Nanobody mutations against an arsenate reductase-like protein

The target was an arsenate reductase-like protein from Spirochaeta thermophila, possibly a single domain of it.

Target sequence: MVCIWRCEVNIIVYGTRKCRNTQKAIRFFKERRIPVQFFDLTERPFSPGEARKIAQALGNDVIDTESRLYRERLAFMEVSLEELLLEHPGALRTPVVREGTRITAGYVPEVWSSWFS

Starting nanobody: QVQLVESGGGLVQAGGSLRLSCAASGRTFSLKLMGWFRQAPGKEREFVAAIDLSRGTTYYADSVKGRFTISRDNAKNTVYLQMNSLKPEDTAVYYCAAATSISVGVLRLRAMDYWGQGTQVTVSS

Structure prediction before any mutation:
């Protein structure tokens, strides 16, 4: 494989500090000495561009349908998936993990391992 | 293709109970949610209750909470609506509905992919 313009690996973990699966994801990458950037959704929201890319990649899989916010409110609302990402991070299946165009939701270390083998 | 067939409707006195059934057939493996809507004369069809077929999570309209219970049998192809403490305001045609994905707003009419023919429930005073 020839990598001319983009030889950099960049892992972004979107989540919250209190989310156990987010903590586990950060630990997964650090233990393997893979650089990781943590994006704390309690400190700032996604940009519209990020929300659109995540929505396109994951579709409804990004929704935590067991969350109280989804069960009690979002299941009844006419809200786009992009709006859910921008305005309602409490209903997301965190962590959202991104490496370039590859995006996952939830704790899926088997998938992440395959990115770097 | 999925077909939904309701049964169990009828006439009951206020305060009474009925149990509706909805049997699904066809490509039922594609279904993620099943539920009930109702339409009273002169009104728009409204959400009543639903169940997530994989996780078992249940949802209820405020007007039926505590009185109606949605459940499914072990075969996963039939859902039930147990309606207790019925009121004349519950009089409507009850429709079974199903969705193939669980989205934001999954409990809105537009999110349903399949509908049954409806069964009449009439609650007399």
């Amino acid at each position: 494989m020839v990598c001319i313009w983009r030889c950099e690996v960049n892992i972004i973990v979107y989540g919250t500090r209190k989310c156990r699966n987010t903590q586990k994801a950060i630990r997964f990458f650090k233990e393997r000495r893979i650089p990781v950037q943590f994006f704390d959704l309690t400190e700032r929201p996604f940009s519209p561009g990020e929300a659109r890319k995540i929505a396109q990649a994951l579709g409804n899989d990004v929704i935590d349908t067991e969350s109280r916010l989804y069960r009690e409110r979002l299941a009844f609302m006419e809200v786009s998936l992009e709006e859910l990402l921008l305005e309602h991070p409490g209903a997301l299946r965190t962590p959202v993990v991104r490496e370039g165009t590859r995006i996952t939701a939830g704790y899926v270390p088997e998938v992440w391992s395959s990115w770097f083998s | 293709q999925v077909q939904l067939v309701e049964s169990g409707g009828g006439l009951v006195q206020a305060g009474g109970s009925l149990r509706l059934s909805c049997a699904a057939s066809g490509r039922t493996f594609s279904l993620k949610l099943m539920g009930w809507f109702r339409q009273a004369p002169g009104k728009e069809r409204e959400f009543v209750a639903a169940i997530d077929l994989s996780r078992g999570t249940t949802y209820y309209a405020d007007s039926v909470k505590g009185r109606f219970t949605i459940s499914r049998d072990n075969a996963k192809n039939t859902v039930y609506l147990q309606m207790n403490s019925l009121k004349p305001e519950d009089t409507a045609v009850y429709y079974c509905a199903a969705a193939t994905s669980i989205s934001v707003g999954v409990l809105r009419l537009r999110a349903m992919d399949y509908w049954g023919q409806g069964t009449q429930v009439t609650v007399s005073s």

Numbering runs sequentially along each chain. The site comprised target helix residues N60, Y70, R71 and L74 to F76, with loop residues including I63, T65, E66 and M77 to V79. The binder met it through CDR2, CDR3 and framework F47. All structures and outcomes here were computed, and remain unverified by measurement.

1. Mutant: R108Y; predicted classification: strongly affinity-reducing. In CDR3, binder R108 had rested against target F76 and E78 and formed a salt bridge with E78. Tyrosine removed that charge and added a rigid ring, either of which may have hurt. The variant had no reliable pose, and the starting sequence remained the working design.

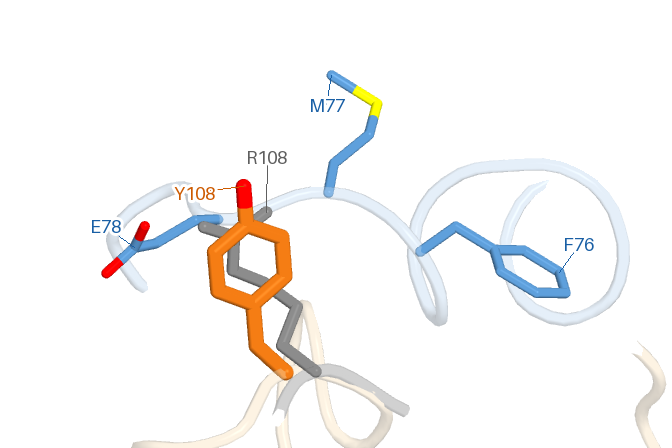
R108Y beside target F76, M77 and E78, with the old side chain gray, the new one orange and target residues blue. In every panel, a dashed line is a polar contact in that particular model; the description keeps to bonds found in a majority of the models.

2. Modelling placed G105L far below the working design. Binder G105, in CDR3, had hydrogen-bonded to target L74 and M77, backbone to backbone. No dependable complex emerged with leucine, whose side chain probably obstructed this close approach.

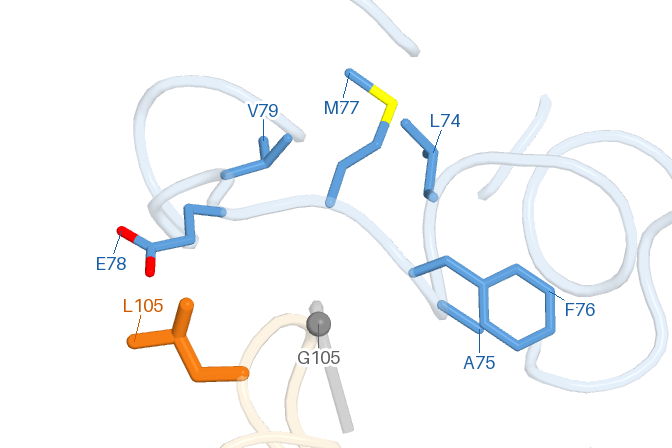
G105L beside target L74 through V79.

3. S101N, compared with the working design, produced about equivalent predicted binding. Binder S101 in CDR3 had only grazed target N60, whereas the longer asparagine hydrogen-bonded to it. Such a peripheral bond may gain little over bonding to water. The mutation was not kept.

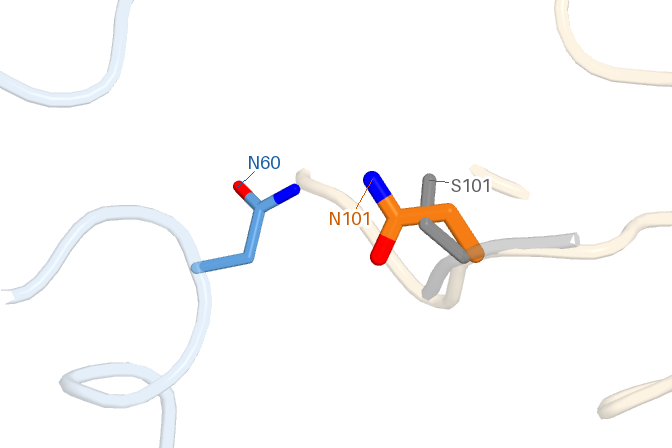
S101N beside target N60.

4. Mutant: D52I; predicted classification: affinity-enhancing. Binder D52 in CDR2 had lacked a stable contact, while isoleucine packed against target T65. Binder T57 gained a hydrogen bond to target E66, binder T58 a backbone bond to target R71, and binder Y59 a bond to the target T65 backbone. Packing was lost between binder T57, Y59 and I102 and target R71, A75 and Y70, respectively. Replacing a charge with a nonpolar group apparently let CDR2 settle better. This variant became the working design.

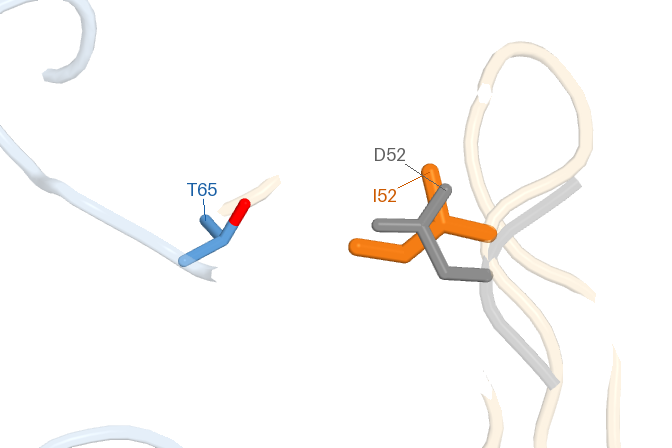
D52I beside target T65.

5. Y59L was predicted to fall below the working design. Binder Y59 in CDR2 had hydrogen-bonded to the target T65 backbone and lain against target Y70 and R71. Leucine, lacking both ring and hydroxyl, kept only the R71 contact. New packing of binder T57 on target R71 apparently did not compensate, and tyrosine stayed.

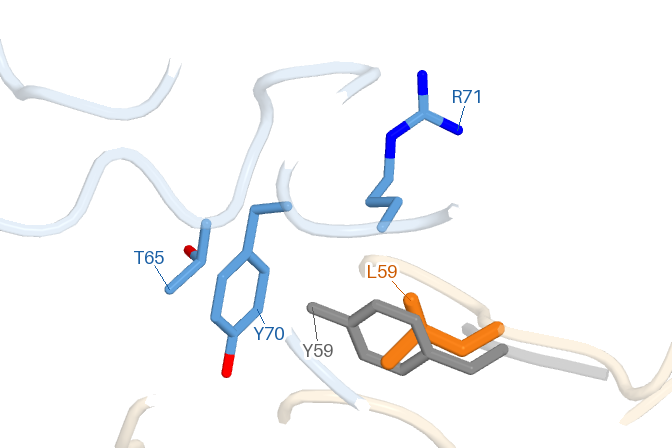
Y59L beside target T65, Y70 and R71.

6. G105S produced much looser predicted binding than the working design. In place of the glycine's backbone bonds to target L74 and M77, the model offered no trustworthy arrangement. Since even serine fared like leucine, this position probably lacked room for a side chain or needed a backbone shape that glycine adopts most easily.

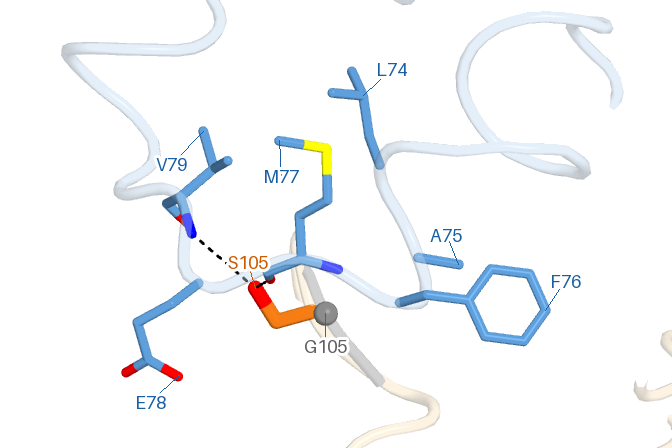
G105S beside target L74 through V79.

7. Mutant: S103Y; predicted classification: strongly affinity-reducing. Binder S103 in CDR3 had hydrogen-bonded to target Y70 through its backbone. Tyrosine could in principle do the same, so its bulk was the likelier problem, although the variant's placement was too uncertain to show this.

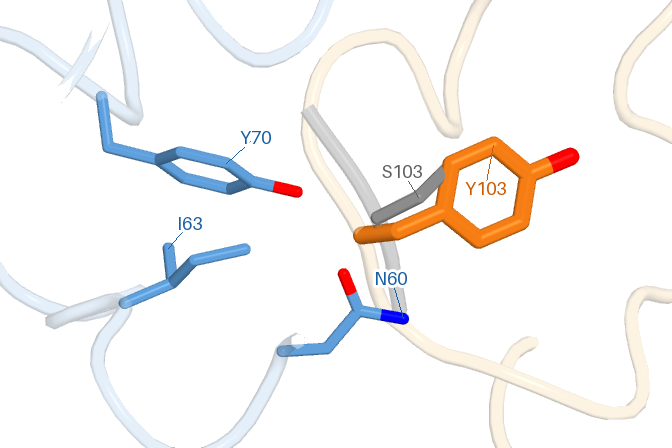
S103Y beside target N60, I63 and Y70.

8. Modelling put R108F well below the working design, in which binder R108 lay along target F76, M77 and E78. Phenylalanine gave no settled pose. Together with R108Y, this suggested that a ring could not replace a long, flexible, positive side chain near target E78.

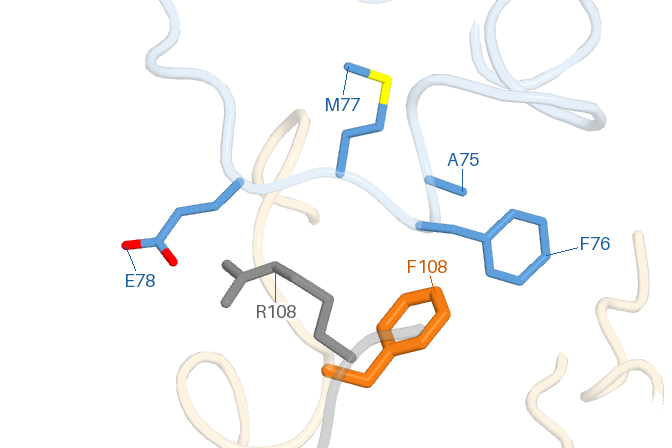
R108F beside target A75, F76, M77 and E78.

9. S103R with V106D produced far looser predicted binding than the working design. In CDR3, the backbones of binder S103 and V106 had bonded to target Y70 and the target A75 backbone, respectively. The variant could not be placed reliably. Arginine's size or aspartate's charge near a largely nonpolar patch might have been responsible, but the pair could not be separated.

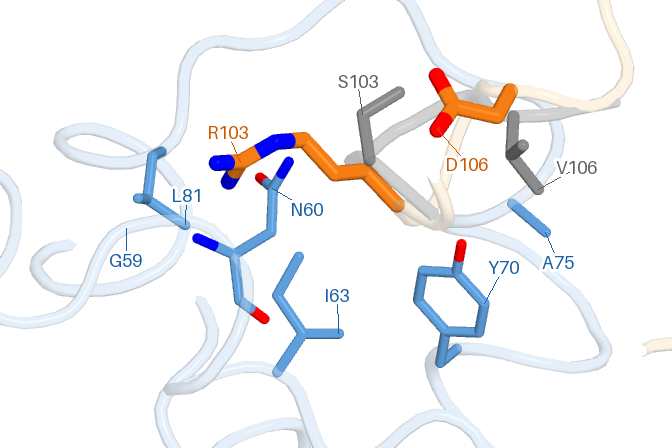
S103R and V106D, laid onto the earlier design's pose, beside target G59, N60, I63, Y70, A75 and L81.

10. Mutant: V106A; predicted classification: affinity-enhancing. Alanine kept valine's backbone-to-backbone bond with target A75. Binder V104 gained a backbone bond to target Y70, while binder G105 lost its bonds to target L74 and M77. These exchanges did not clearly explain the gain, though the smaller side chain may have eased the loop's fit. V106A joined D52I in the working design.

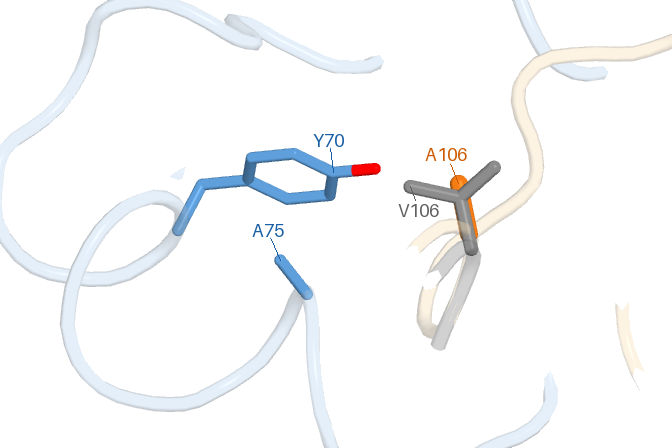
V106A beside target Y70 and A75.

11. K32E with S103T was predicted to sit about level with the working design. Binder position 32, in CDR1, made no lasting contact with either charge. Binder T103 preserved the backbone bond to target Y70, and binder V104 gained packing on target I63. A small hydroxyl-bearing residue thus seemed acceptable at 103, but neither mutation was carried forward.

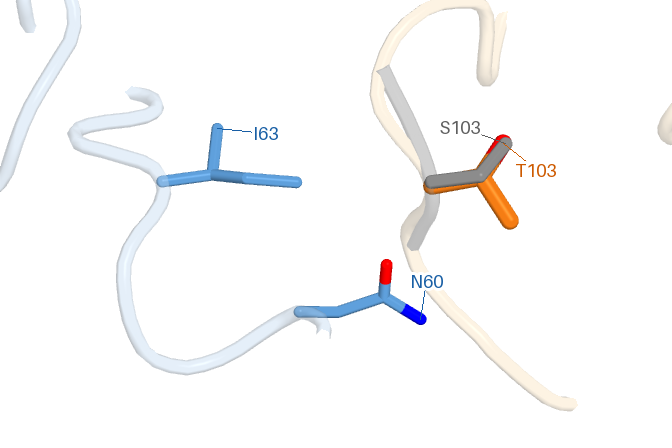
S103T beside target N60 and I63.

12. I102L with R108I produced much looser predicted binding than the working design. Binder I102 in CDR3 had only brushed target N60, I63, T65 and Y70, while binder R108 had covered target F76, M77 and E78. No credible pose was obtained. The earlier results at 108 made the loss of arginine a plausible cause, without excluding I102L.

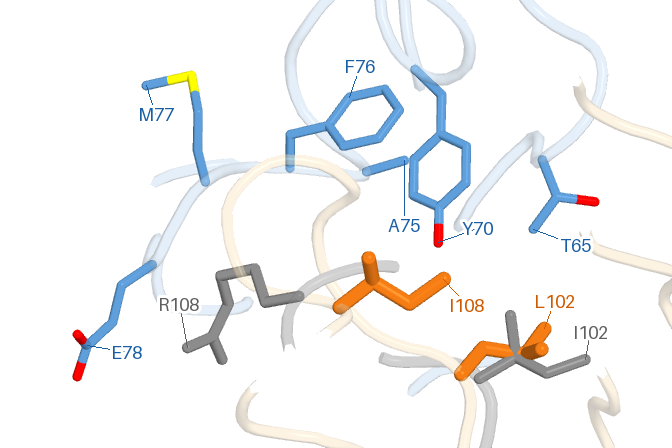
R108I and I102L, laid onto the earlier design's pose, beside target T65, Y70, A75, F76, M77 and E78.

13. Mutant: R55E with V104T; predicted classification: affinity-enhancing. In CDR2, binder R55 had formed a salt bridge with target E66, and glutamate instead put like charges close together, normally a penalty. In CDR3, binder V104 had bonded to target Y70 through its backbone and packed on target L74, V79, L81 and L84. Threonine kept only the V79 packing but added a hydrogen bond to that residue's backbone. Binder G105 recovered its bonds to target L74 and M77, and binder R108 lost contact with target M77. The CDR3 bonds offered the likelier explanation, but neither mutation was tested alone. Both entered the working design.

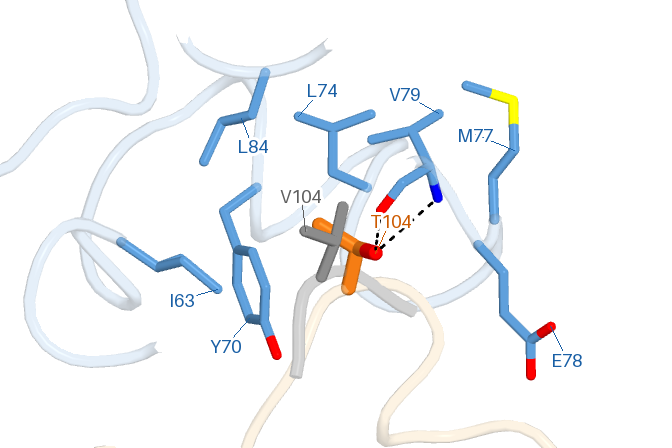
V104T beside target I63, Y70, L74, M77, E78, V79 and L84.

14. Modelling placed R110F far below the working design. Binder R110 in CDR3 had formed a salt bridge with target E78, which phenylalanine could not supply. The variant lacked a convincing pose, suggesting that this charge pair helped anchor the loop.

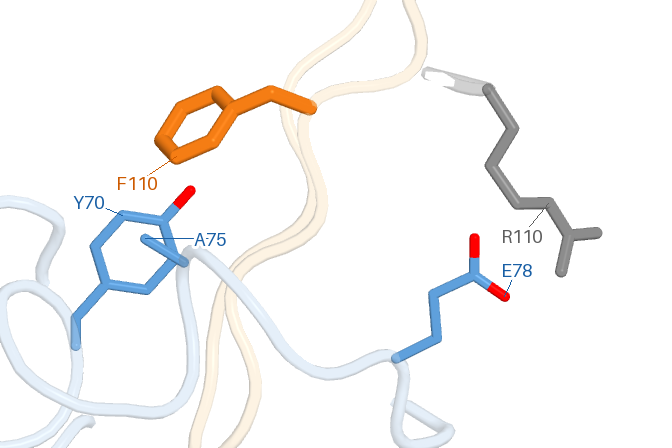
R110F, laid onto the earlier design's pose, beside target Y70, A75 and E78.

15. I52R with S103V produced far looser predicted binding than the working design. Binder I52 had packed on target T65, and the binder S103 backbone had bonded to target Y70. The resulting complex was too uncertain to interpret. Arginine brought bulk and charge to a packing position, and valine removed a hydroxyl, so either could have contributed.

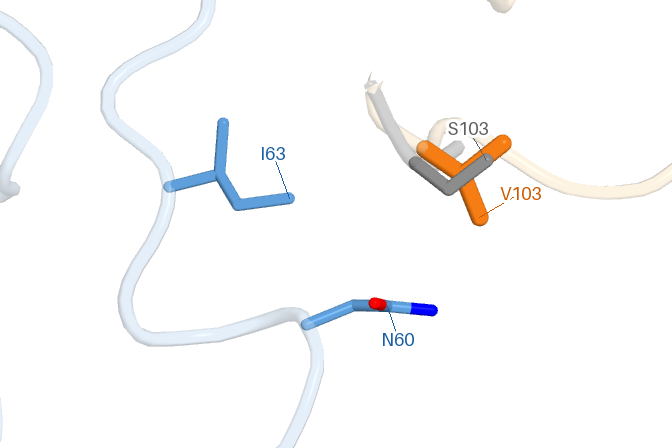
S103V beside target N60 and I63.

16. Mutant: T104S; predicted classification: affinity-reducing. Serine retained threonine's hydrogen bond to the target V79 backbone but packed on target L74 instead of V79. Binder E55 also gained a hydrogen bond to target T65. Threonine's methyl group probably mattered for fit against target V79, and threonine was kept.

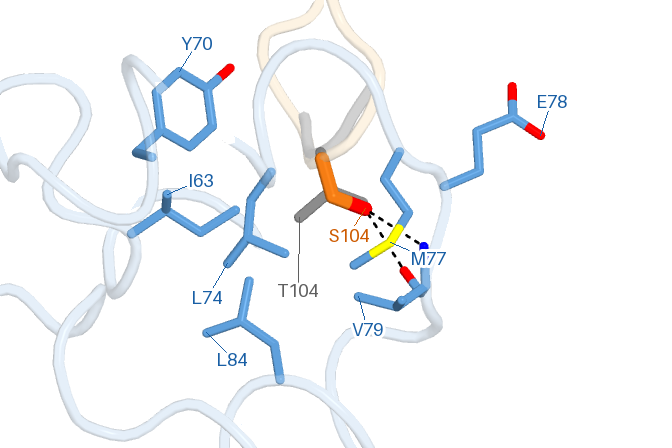
T104S beside target I63, Y70, L74, M77, E78, V79 and L84.

The best design was that of variant 13, carrying D52I, R55E, V104T and V106A. It had a confidently modelled interface and was predicted to bind far better than the start.

Final nanobody: QVQLVESGGGLVQAGGSLRLSCAASGRTFSLKLMGWFRQAPGKEREFVAAIILSEGTTYYADSVKGRFTISRDNAKNTVYLQMNSLKPEDTAVYYCAAATSISTGALRLRAMDYWGQGTQVTVSS

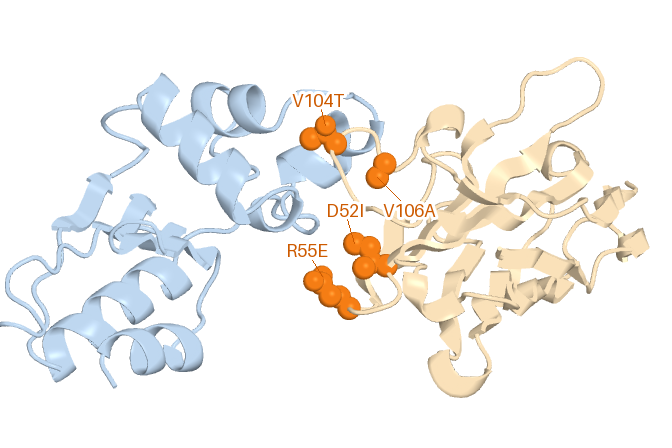
The final complex, with the target pale blue, the binder pale orange and side chains differing from the start as orange spheres.

For this target, the predictions favored a CDR3 whose backbone lay close along target L74 to M77, with glycine at binder 105, alanine over valine at 106, and L107 against target A75 and F76. Binder 103 suited serine or threonine, and 104 suited threonine, which offered target V79 both a hydrogen bond and packing. Arginine was favored at binder 108, against target F76, and at 110, paired with target E78. In CDR2, the predictions favored nonpolar I52 against target T65 and the ring and hydroxyl of Y59, supported by hydrogen bonds from T57 and T58. Binder E55 was accommodated, but had no demonstrated benefit of its own. The predictions argued against a side chain at binder 105, a bulky residue at 103, leucine at 59, shortening 104 to serine, and exchanging either CDR3 arginine for an aromatic residue.